Sequence changes at the interface between a nanobody and a PqqD family protein

The starting design was a 121-residue nanobody (VHH), modelled against a largely helical surface of a PqqD family protein from the Bacteroidota/Chlorobiota group.

Target sequence: MDFLRRRKILKDKNYLDLTPVRKVEYEQEGNLVTLLIPKFTSAFAVKFIVPRMKSRYIKLKLDELGSASWLEIDDNTNVRELCNRLRNKLGDKIEPVEERLTRFLTRLYMEKIISFKEIEGEKL

Starting design: ELQLVESGGGLVQAGGSLTVSCAASGSISDILIMGWSRQAPGKERELVAEITQLGRTNYADTVKGRFTISRDNAKNTLYLQMNSLKPEDTAMYYCAAVTYDPREYRLIDYWGQGTQVTVSG

Structure prediction before any mutation:
């Protein structure tokens, strides 16, 4: 799905009411997360190229706030409630939490690292 | 606040090559993704290629293997290298960028004015 279609799907939706769903695997060392982002996402590349590669991932190390935000995603909690949970755990470190979390999740969405439950299964 | 200016279009013979460029200025730190789209006469605008902040790319099936999108972060310039051009590639090519507005929790699209690519033969 290209970025024009990803943008169109979310056109009339408030990000605070969406439920993020993780779409990549990750590693955790202490409280820090490293995302394992596939280098290729097309069906052809996944089937024929990726199995022959020495490294199939881009590893993205998240900072402390990004790691905490990622770990709070449970595929069943909307962004508004995730903001409340992160505020309670991190206090001023994460404020303004609504802006920070939605910006973080939107970047992850454009990278196909997450999706949202409310739009899963839609094809444009 | 974000401005995109395309250049490098022109007339080229079938089988030839051409590079189009898009210079970005203004609020470039807000960019989530950039890409190229095209519109031929009488057709809908279609995605050609995209590149994410992590450098991951996606291409339309009609250009895969012939076109390469890239970005020079030092110059804030997006490129599309087009090889093995066909008459069907004739179109106005538009640079696009998507940003996020955290005040309204929504995405904002920016488009350049376009650069014409014409493939003869």
């Amino acid at each position: 799905m290209d970025f024009l279609r990803r943008r169109k799907i979310l056109k009339d939706k408030n990000y605070l009411d969406l439920t993020p769903v993780r779409k990549v695997e990750y590693e955790q060392e202490g409280n820090l997360v490293t995302l394992l982002i596939p280098k290729f996402t097309s069906a052809f590349a996944v089937k024929f190229i990726v199995p022959r590669m020495k490294s199939r991932y881009i590893k993205l190390k998240l900072d402390e706030l990004g790691s905490a935000s990622w770990l709070e995603i449970d595929d069943n909690t909307n962004v508004r409630e995730l903001c409340n949970r992160l505020r309670n755990k991190l206090g001023d470190k994460i404020e303004p939490v609504e802006e920070r979390l939605t910006r973080f999740l939107t970047r992850l969405y454009m990278e196909k690292i997450i999706s949202f439950k409310e739009i899963e299964g839609e094809k444009l | 606040e974000l401005q995109l200016v395309e250049s490098g279009g022109g007339l080229v013979q079938a089988g030839g090559s051409l590079t189009v460029s898009c210079a970005a200025s203004g609020s470039i730190s807000d960019i989530l993704i950039m890409g190229w789209s095209r519109q031929a006469p009488g057709k809908e605008r279609e995605l050609v290629a995209e590149i994410t902040q992590l450098g991951r790319t996606n291409y339309a099936d009609t250009v895969k293997g012939r076109f390469t999108i890239s970005r020079d972060n030092a110059k804030n310039t997006l490129y599309l290298q087009m090889n093995s051009l066909k008459p069907e590639d004739t179109a106005m090519y538009y640079c696009a960028a998507v940003t996020y507005d955290p005040r309204e929790y929504r995405l904002i699209d920016y488009w350049g004015q376009g650069t014409q690519v014409t493939v003869s033969g």

CDR2 gathered around target Glu111, while CDR3 lay along the helix bearing target Thr102 and Thr106 and reached target Arg7. Binder residues Ile33, Leu47, Glu50 and Val98 surrounded target Phe3.

All structures and outcomes described here were computed, and none was confirmed by experiment. Numbering is sequential along each chain and follows no antibody scheme. Residues belong to the binder unless assigned to the target. Each variant was made from, and compared with, the best design at that point, called the parent.

1. N58S+I108Y changed framework Asn58, which grazed target Asp2, and CDR3 Ile108, which had no lasting target contact. In the prediction, this variant looked like an improvement, and it became the parent. Ser58 made no consistent contact, and Tyr108 only brushed target Arg7. Elsewhere, Arg56 gained a salt bridge to target Glu111 and Leu47 met target Leu4, so the benefit may have been indirect. Neither change could be credited alone.

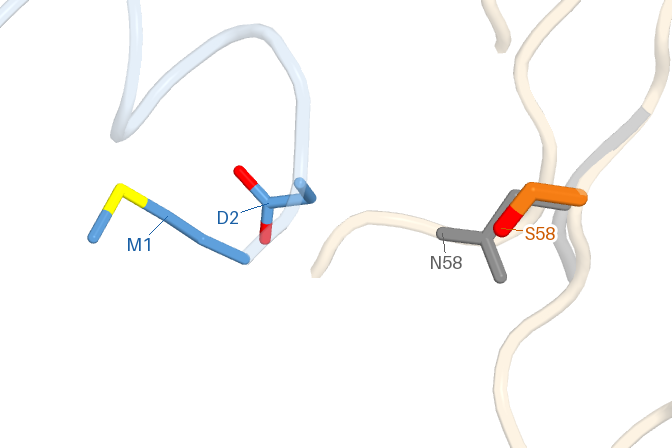
N58S beside target Met1 and Asp2, with the old side chain in gray, the new one in orange and target residues in blue. Throughout, dashed lines are the polar contacts of just the one model drawn; the description keeps to bonds found in a majority of the models.

2. Y100P replaced a CDR3 tyrosine that lay against target Tyr15, Thr102, Arg103 and Thr106 and hydrogen-bonded to that Thr102. In predicted binding, the change made the design inferior to the parent. Pro100 kept only a faint contact with target Thr106, and Leu32 and Leu107 also lost some packing. Proline probably could not cover the helix surface as the aromatic ring had, and it offered no hydroxyl.

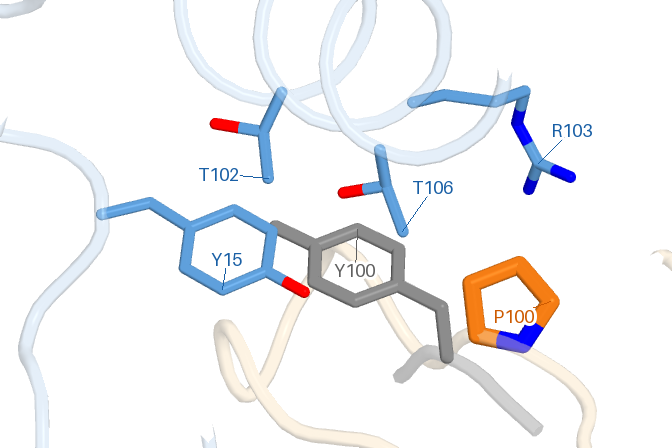
Y100P with target Tyr15, Thr102, Arg103 and Thr106.

3. T52G+V98W+R103K changed Thr52, hydrogen-bonded to target Glu111; Val98, resting against target Phe3 and Arg7; and binder Arg103, which skimmed target Glu99. The complex was predicted to be looser than with the parent. Gly52 lost the hydrogen bond, Trp98 kept target Arg7 but not Phe3, and Lys103 remained peripheral. Either of the first two changes could plausibly explain the decline.

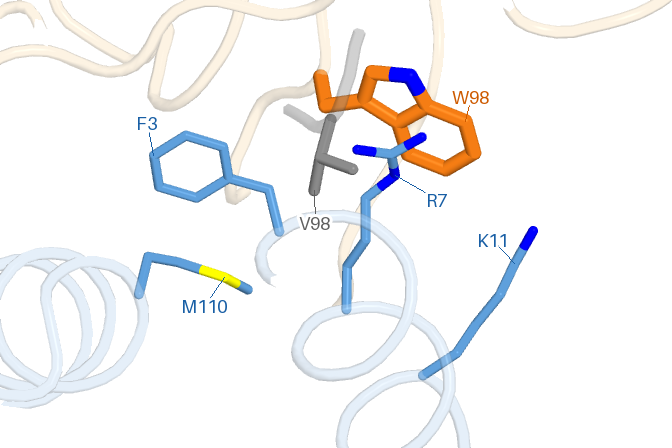
V98W with target Phe3, Arg7, Lys11 and Met110.

4. I31A+Q53A+Y100P changed Ile31, which had no stable contact; Gln53, whose backbone bonded to target Glu111; and Tyr100, on the helix around target Thr102. The computed effect was much weaker binding. Ala31 stayed uninvolved and Ala53 kept the backbone bond, but Pro100 no longer engaged the target. The drop exceeded that of Y100P alone, suggesting an added cost from the alanines that their own contacts did not explain.

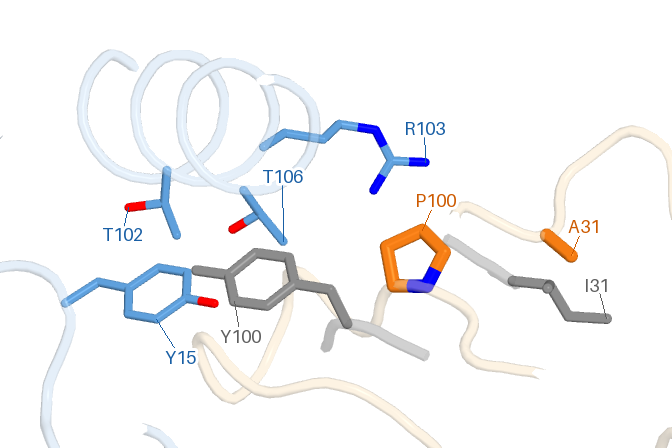
Y100P and I31A with target Tyr15, Thr102, Arg103 and Thr106.

5. I33A+V98G+D109E changed Ile33 and Val98, both against target Phe3, and Asp109, salt-bridged to target Arg7. As modelled, the combination appeared to impair binding. Ala33 still met target Phe3, and Glu109 kept the salt bridge while reaching target Leu4. Gly98, however, scarcely reached target Phe3, and Leu47 lost target Phe3 and Leu4. Trimming two nonpolar side chains together may have left this hydrophobic patch underfilled.

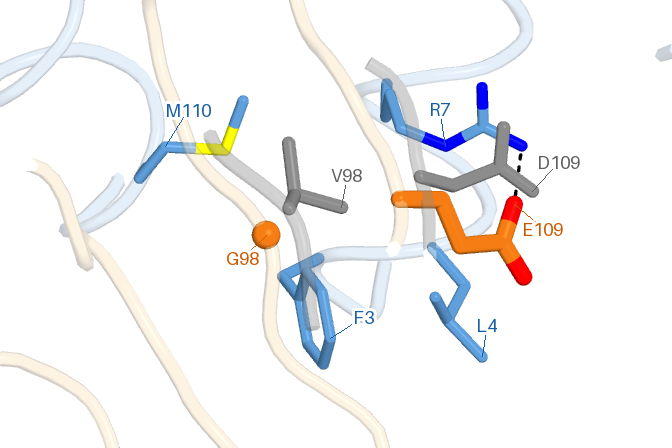
D109E and V98G with target Phe3, Leu4, Arg7 and Met110.

6. Y100L put an aliphatic side chain in place of the ring spanning target Tyr15, Thr102, Arg103 and Thr106. Relative to the parent, it lowered predicted affinity. Leu100 retained target Arg103 and Thr106 but lost target Tyr15 and Thr102, including the hydrogen bond. Hydrophobicity alone thus seemed insufficient without the reach or hydroxyl of tyrosine.

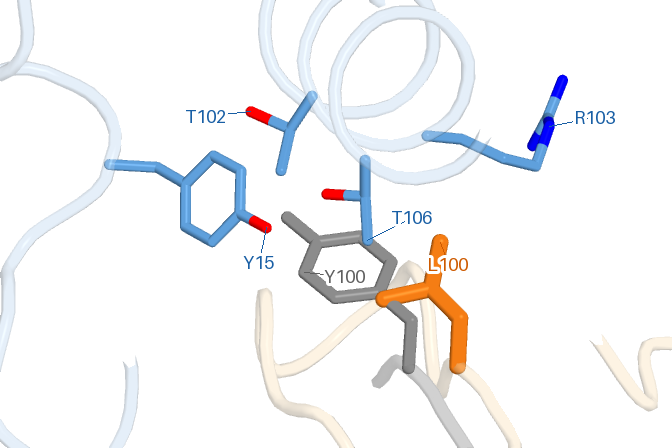
Y100L with target Tyr15, Thr102, Arg103 and Thr106.

7. I33L+T52A changed the CDR1 isoleucine on target Phe3 and the CDR2 threonine bonded to target Glu111. In the prediction, this looked like a large step backward. Leu33 contacted target Phe3 and Met110, whereas Ala52 lost the hydrogen bond. Arg56 left target Ile37 and Ile58 and approached the like-charged target Lys112. Removing the hydroxyl may have unsettled CDR2, although a cost from the leucine could not be excluded.

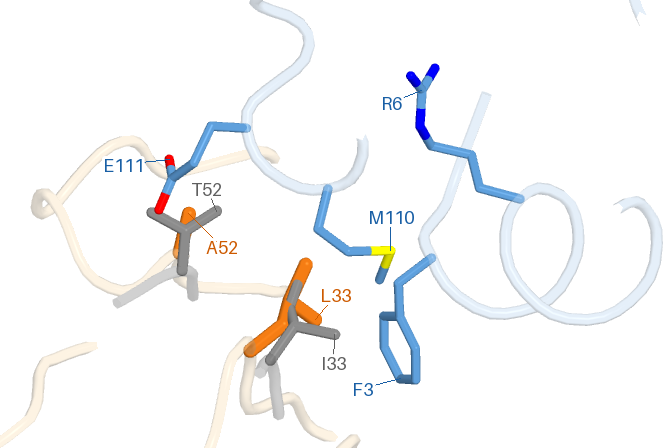
I33L and T52A with target Phe3, Arg6, Met110 and Glu111.

8. I33V shortened by one carbon the side chain lying against target Phe3. In terms of expected binding, it made the design superior to the parent, and it was carried forward. Val33 kept target Phe3, and both it and Val98 now reached target Met110, while Leu107 exchanged that residue for target Thr106. The smaller side chain presumably let neighbouring nonpolar groups settle more comfortably.

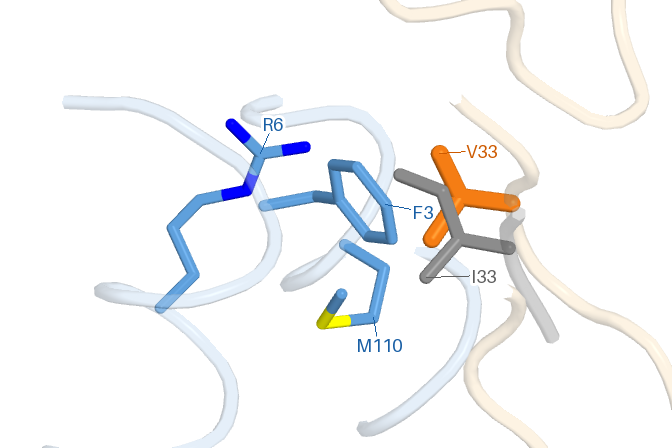
I33V with target Phe3, Arg6 and Met110.

9. T52N+Q53E+R56I changed CDR2 residues that all bonded to target Glu111. Gln53 also hydrogen-bonded to target Arg107, and Arg56 lay across target Ile37 and Ile58. The complex was computed to be far looser than with the parent. The binder could not be placed reliably, so no new contacts could be assigned. Removing a positive charge and adding a negative one near target Glu111 was a plausible cause.

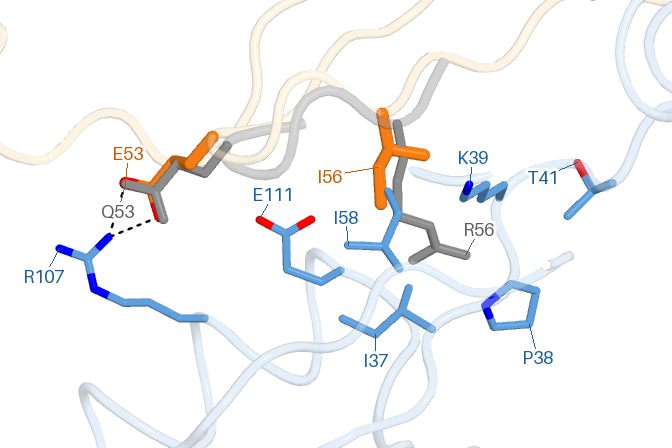
R56I and Q53E with target Ile37, Pro38, Ile58, Arg107 and Glu111.

10. V98W, now alone, enlarged a CDR3 residue that sat among target Phe3, Arg7 and Met110. Its predicted effect was weaker binding. Trp98 touched target Phe3, Leu4 and Arg7, but Val33 lost target Phe3, Leu32 lost target Thr106 and Leu47 lost target Asp2. The bulky indole apparently made its contacts at the expense of its neighbours.

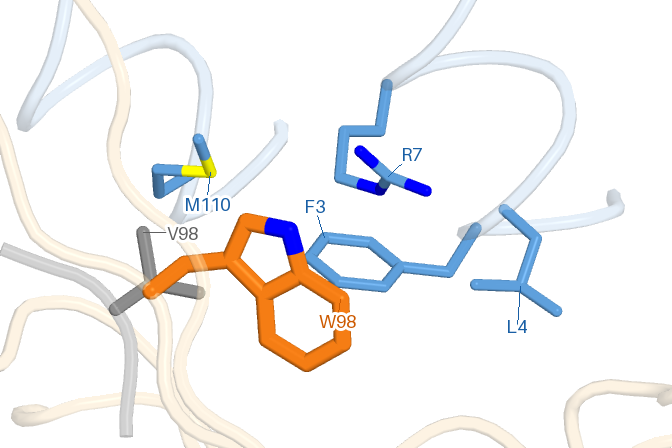
V98W with target Phe3, Leu4, Arg7 and Met110.

11. L107F replaced a CDR3 leucine that contacted target Arg7, Leu10 and Thr106 and bonded to that arginine through its backbone. When modelled, the change appeared to leave binding about the same, and the parent was retained. Phe107 kept the packing and added target Met110, but the backbone bond and some packing by Leu32 and Tyr105 disappeared. Gains and losses may have cancelled.

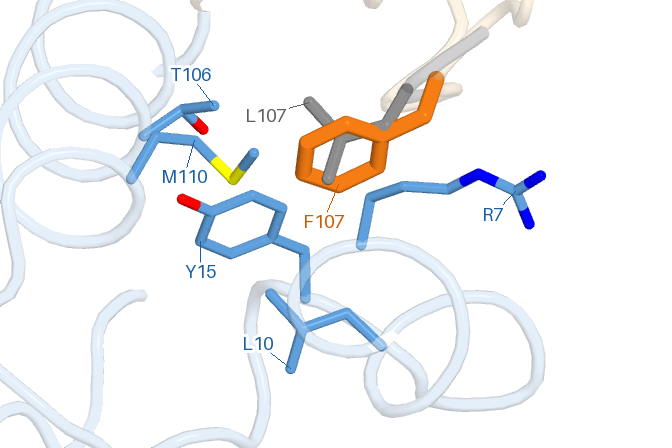
L107F with target Arg7, Leu10, Tyr15, Thr106 and Met110.

12. T52K+Q53Y replaced side chains hydrogen-bonded to target Glu111 and Arg107, respectively. With the parent as the baseline, the pair sharply lowered predicted affinity. Lys52 lay against target Glu111 without forming a salt bridge, and Tyr53 kept only its backbone bond to that glutamate. A complementary charge seemed a poor substitute for well-placed hydrogen bonds, though the two changes were not separated.

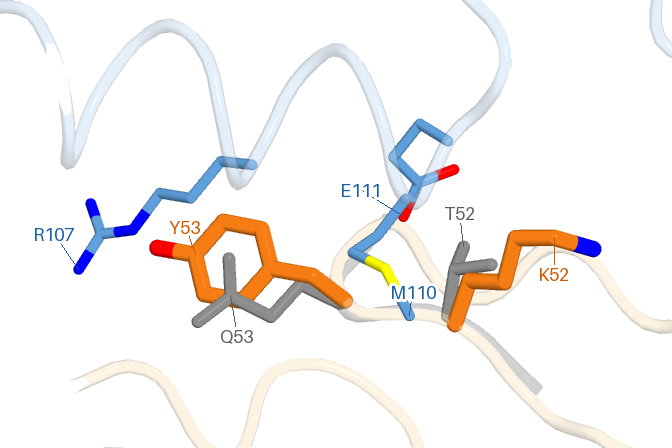
T52K and Q53Y with target Arg107, Met110 and Glu111.

13. R56K+L107V changed Arg56, which salt-bridged target Glu111, bonded to the backbone of target Pro38 and Glu111 and covered target Ile37 and Ile58, together with Leu107, on target Arg7, Leu10 and Thr106. The modelled variant looked like a major setback. Lys56 kept only the bond to the backbone of target Glu111, while Val107 lost target Thr106 and the backbone bond to target Arg7. Lysine probably could not reproduce the network of the flat guanidinium group, and the shorter valine may have added to the loss.

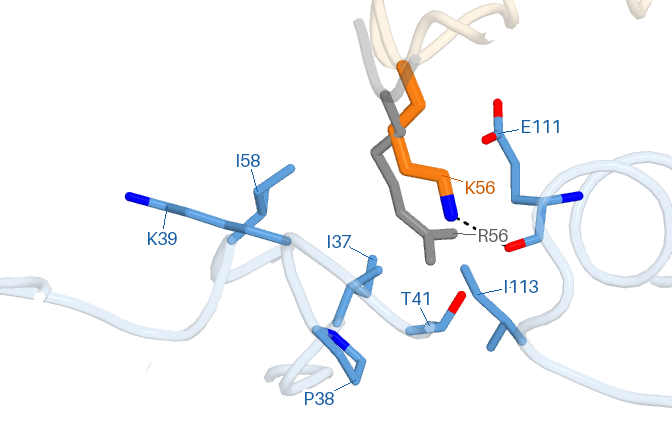
R56K with target Ile37, Pro38, Ile58 and Glu111.

14. A97S+Y105F+L107D changed Ala97, at the edge of target Phe3; Tyr105, against target Glu98 and Thr102; and Leu107, against target Arg7, Leu10 and Thr106. In predicted binding, the variant was far inferior to the parent. Ser97 made no lasting contact, Phe105 added target Tyr15 and Leu16, and Asp107 bonded to target Arg6 and Tyr15. Meanwhile Glu50 lost its bonds to target Arg6 and Phe3. The aspartate may have competed with Glu50 while abandoning the leucine's nonpolar contacts, but its effect was not isolated.

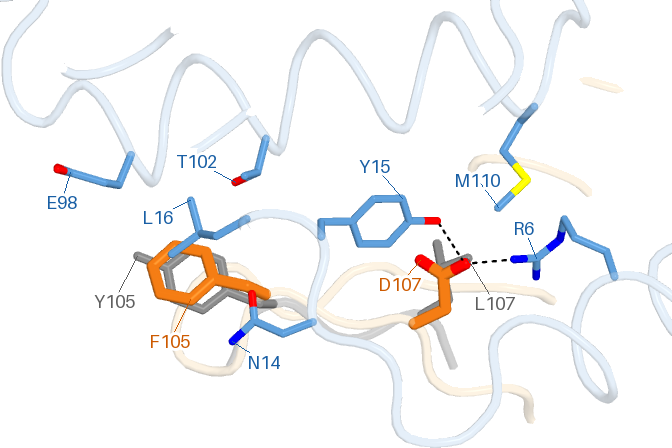
Y105F and L107D with target Arg6, Tyr15, Leu16, Glu98 and Thr102.

15. V33A+Y108F+D109E changed Val33, on target Phe3 and Met110; Tyr108, which brushed target Arg7; and Asp109, salt-bridged to the same arginine. The complex was predicted to be tighter, and this variant became the parent. Ala33 kept target Phe3, Phe108 remained marginal, and Glu109 preserved the salt bridge while adding target Leu4. The longer acid may have helped, although no single change could be credited. Ala33 and Glu109 had also been present in variant 5, which pointed to Gly98 as the likely liability there.

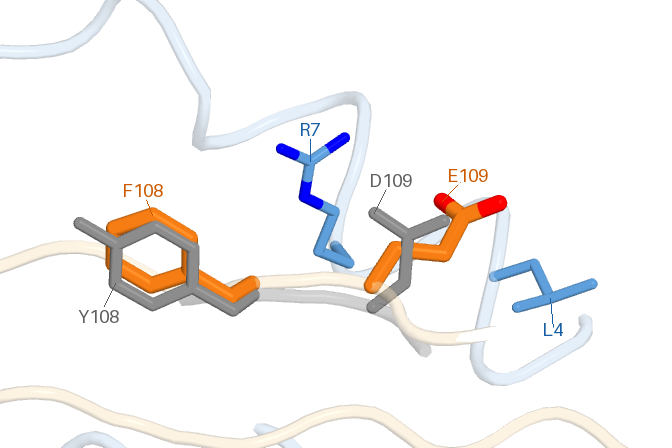
D109E and Y108F with target Leu4 and Arg7.

16. L54N replaced a CDR2 leucine that rested against target Leu60 and Glu111 and bonded to the latter through its backbone. Binding was computed to become much weaker. The position of the binder was too uncertain for contacts to be read. Because asparagine is similar in size but polar, the result suggested that nonpolar packing here helped seat CDR2.

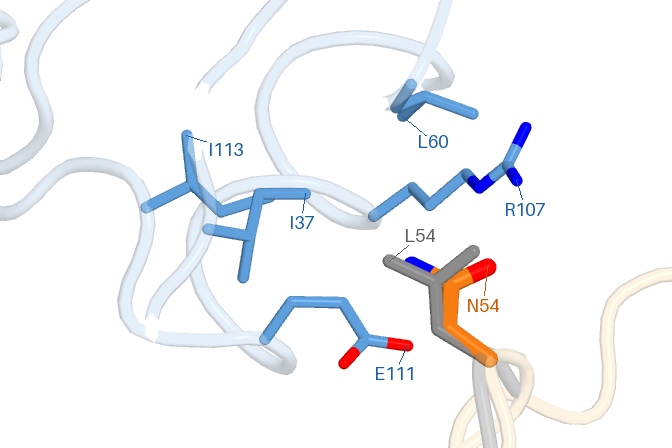
L54N, laid onto the parent's pose, with target Ile37, Leu60, Arg107, Glu111 and Ile113.

17. A33L+P102S changed Ala33, on target Phe3, and CDR3 Pro102, against target Glu99 and Arg103. In the model, the pair appeared to impair binding severely. Leu33 reached target Phe3, Leu4 and Met110, yet Leu32 and Gln53 lost target Arg107, and Ser102 kept only target Glu99. As may have happened in variant 7, leucine could have crowded the interface, and losing proline could also have loosened CDR3.

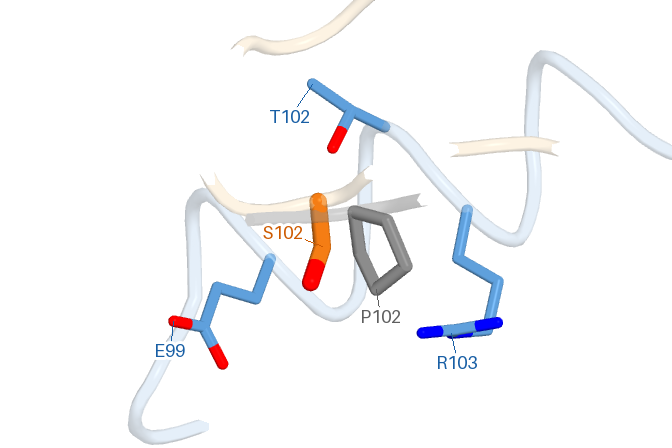
P102S with target Glu99, Thr102 and Arg103.

The best design overall was variant 15, which differed from the start by I33A+N58S+I108F+D109E. It was predicted to bind far better than the starting design, and its interface was modelled with confidence.

Final design: ELQLVESGGGLVQAGGSLTVSCAASGSISDILAMGWSRQAPGKERELVAEITQLGRTSYADTVKGRFTISRDNAKNTLYLQMNSLKPEDTAMYYCAAVTYDPREYRLFEYWGQGTQVTVSG

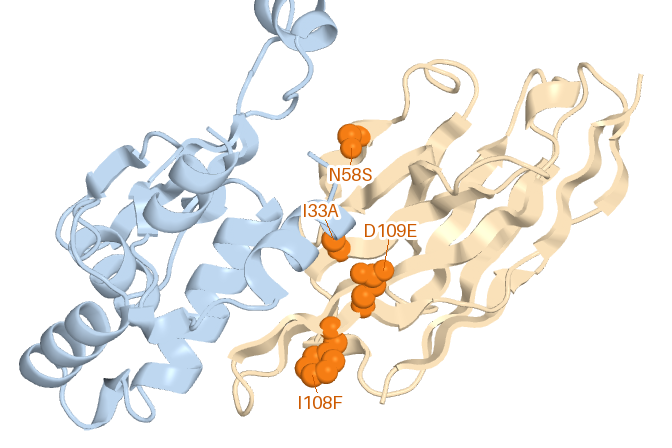
The whole final complex, with the target in pale blue, the binder in pale orange and side chains that differ from the start as orange spheres.

Taken together, the predictions favored an intact CDR2 around target Glu111: a small hydroxyl side chain at 52, glutamine at 53 facing target Arg107, nonpolar leucine at 54 and arginine at 56. Along the helix bearing target Thr102, they favored tyrosine at 100, supported by Leu32, Pro102 and Tyr105, and a large hydrophobic residue, leucine or phenylalanine, at 107. The preferences for Leu54 and Tyr100 rested on single changes, whereas those at 52, 53, 56 and 102 were inferred from combinations.

Around target Phe3, the predictions favored compact nonpolar side chains, alanine or valine at 33 and valine at 98, flanked by acids at 50 and 109 that paired with target Arg6 and Arg7. They disfavored tryptophan at 98, asparagine at 54 and loss of the tyrosine at 100 and, less certainly, glycine at 98, leucine at 33, lysine at 56 and an acid at 107. Added contacts at one position were no guarantee of better predicted binding when neighbouring residues lost theirs.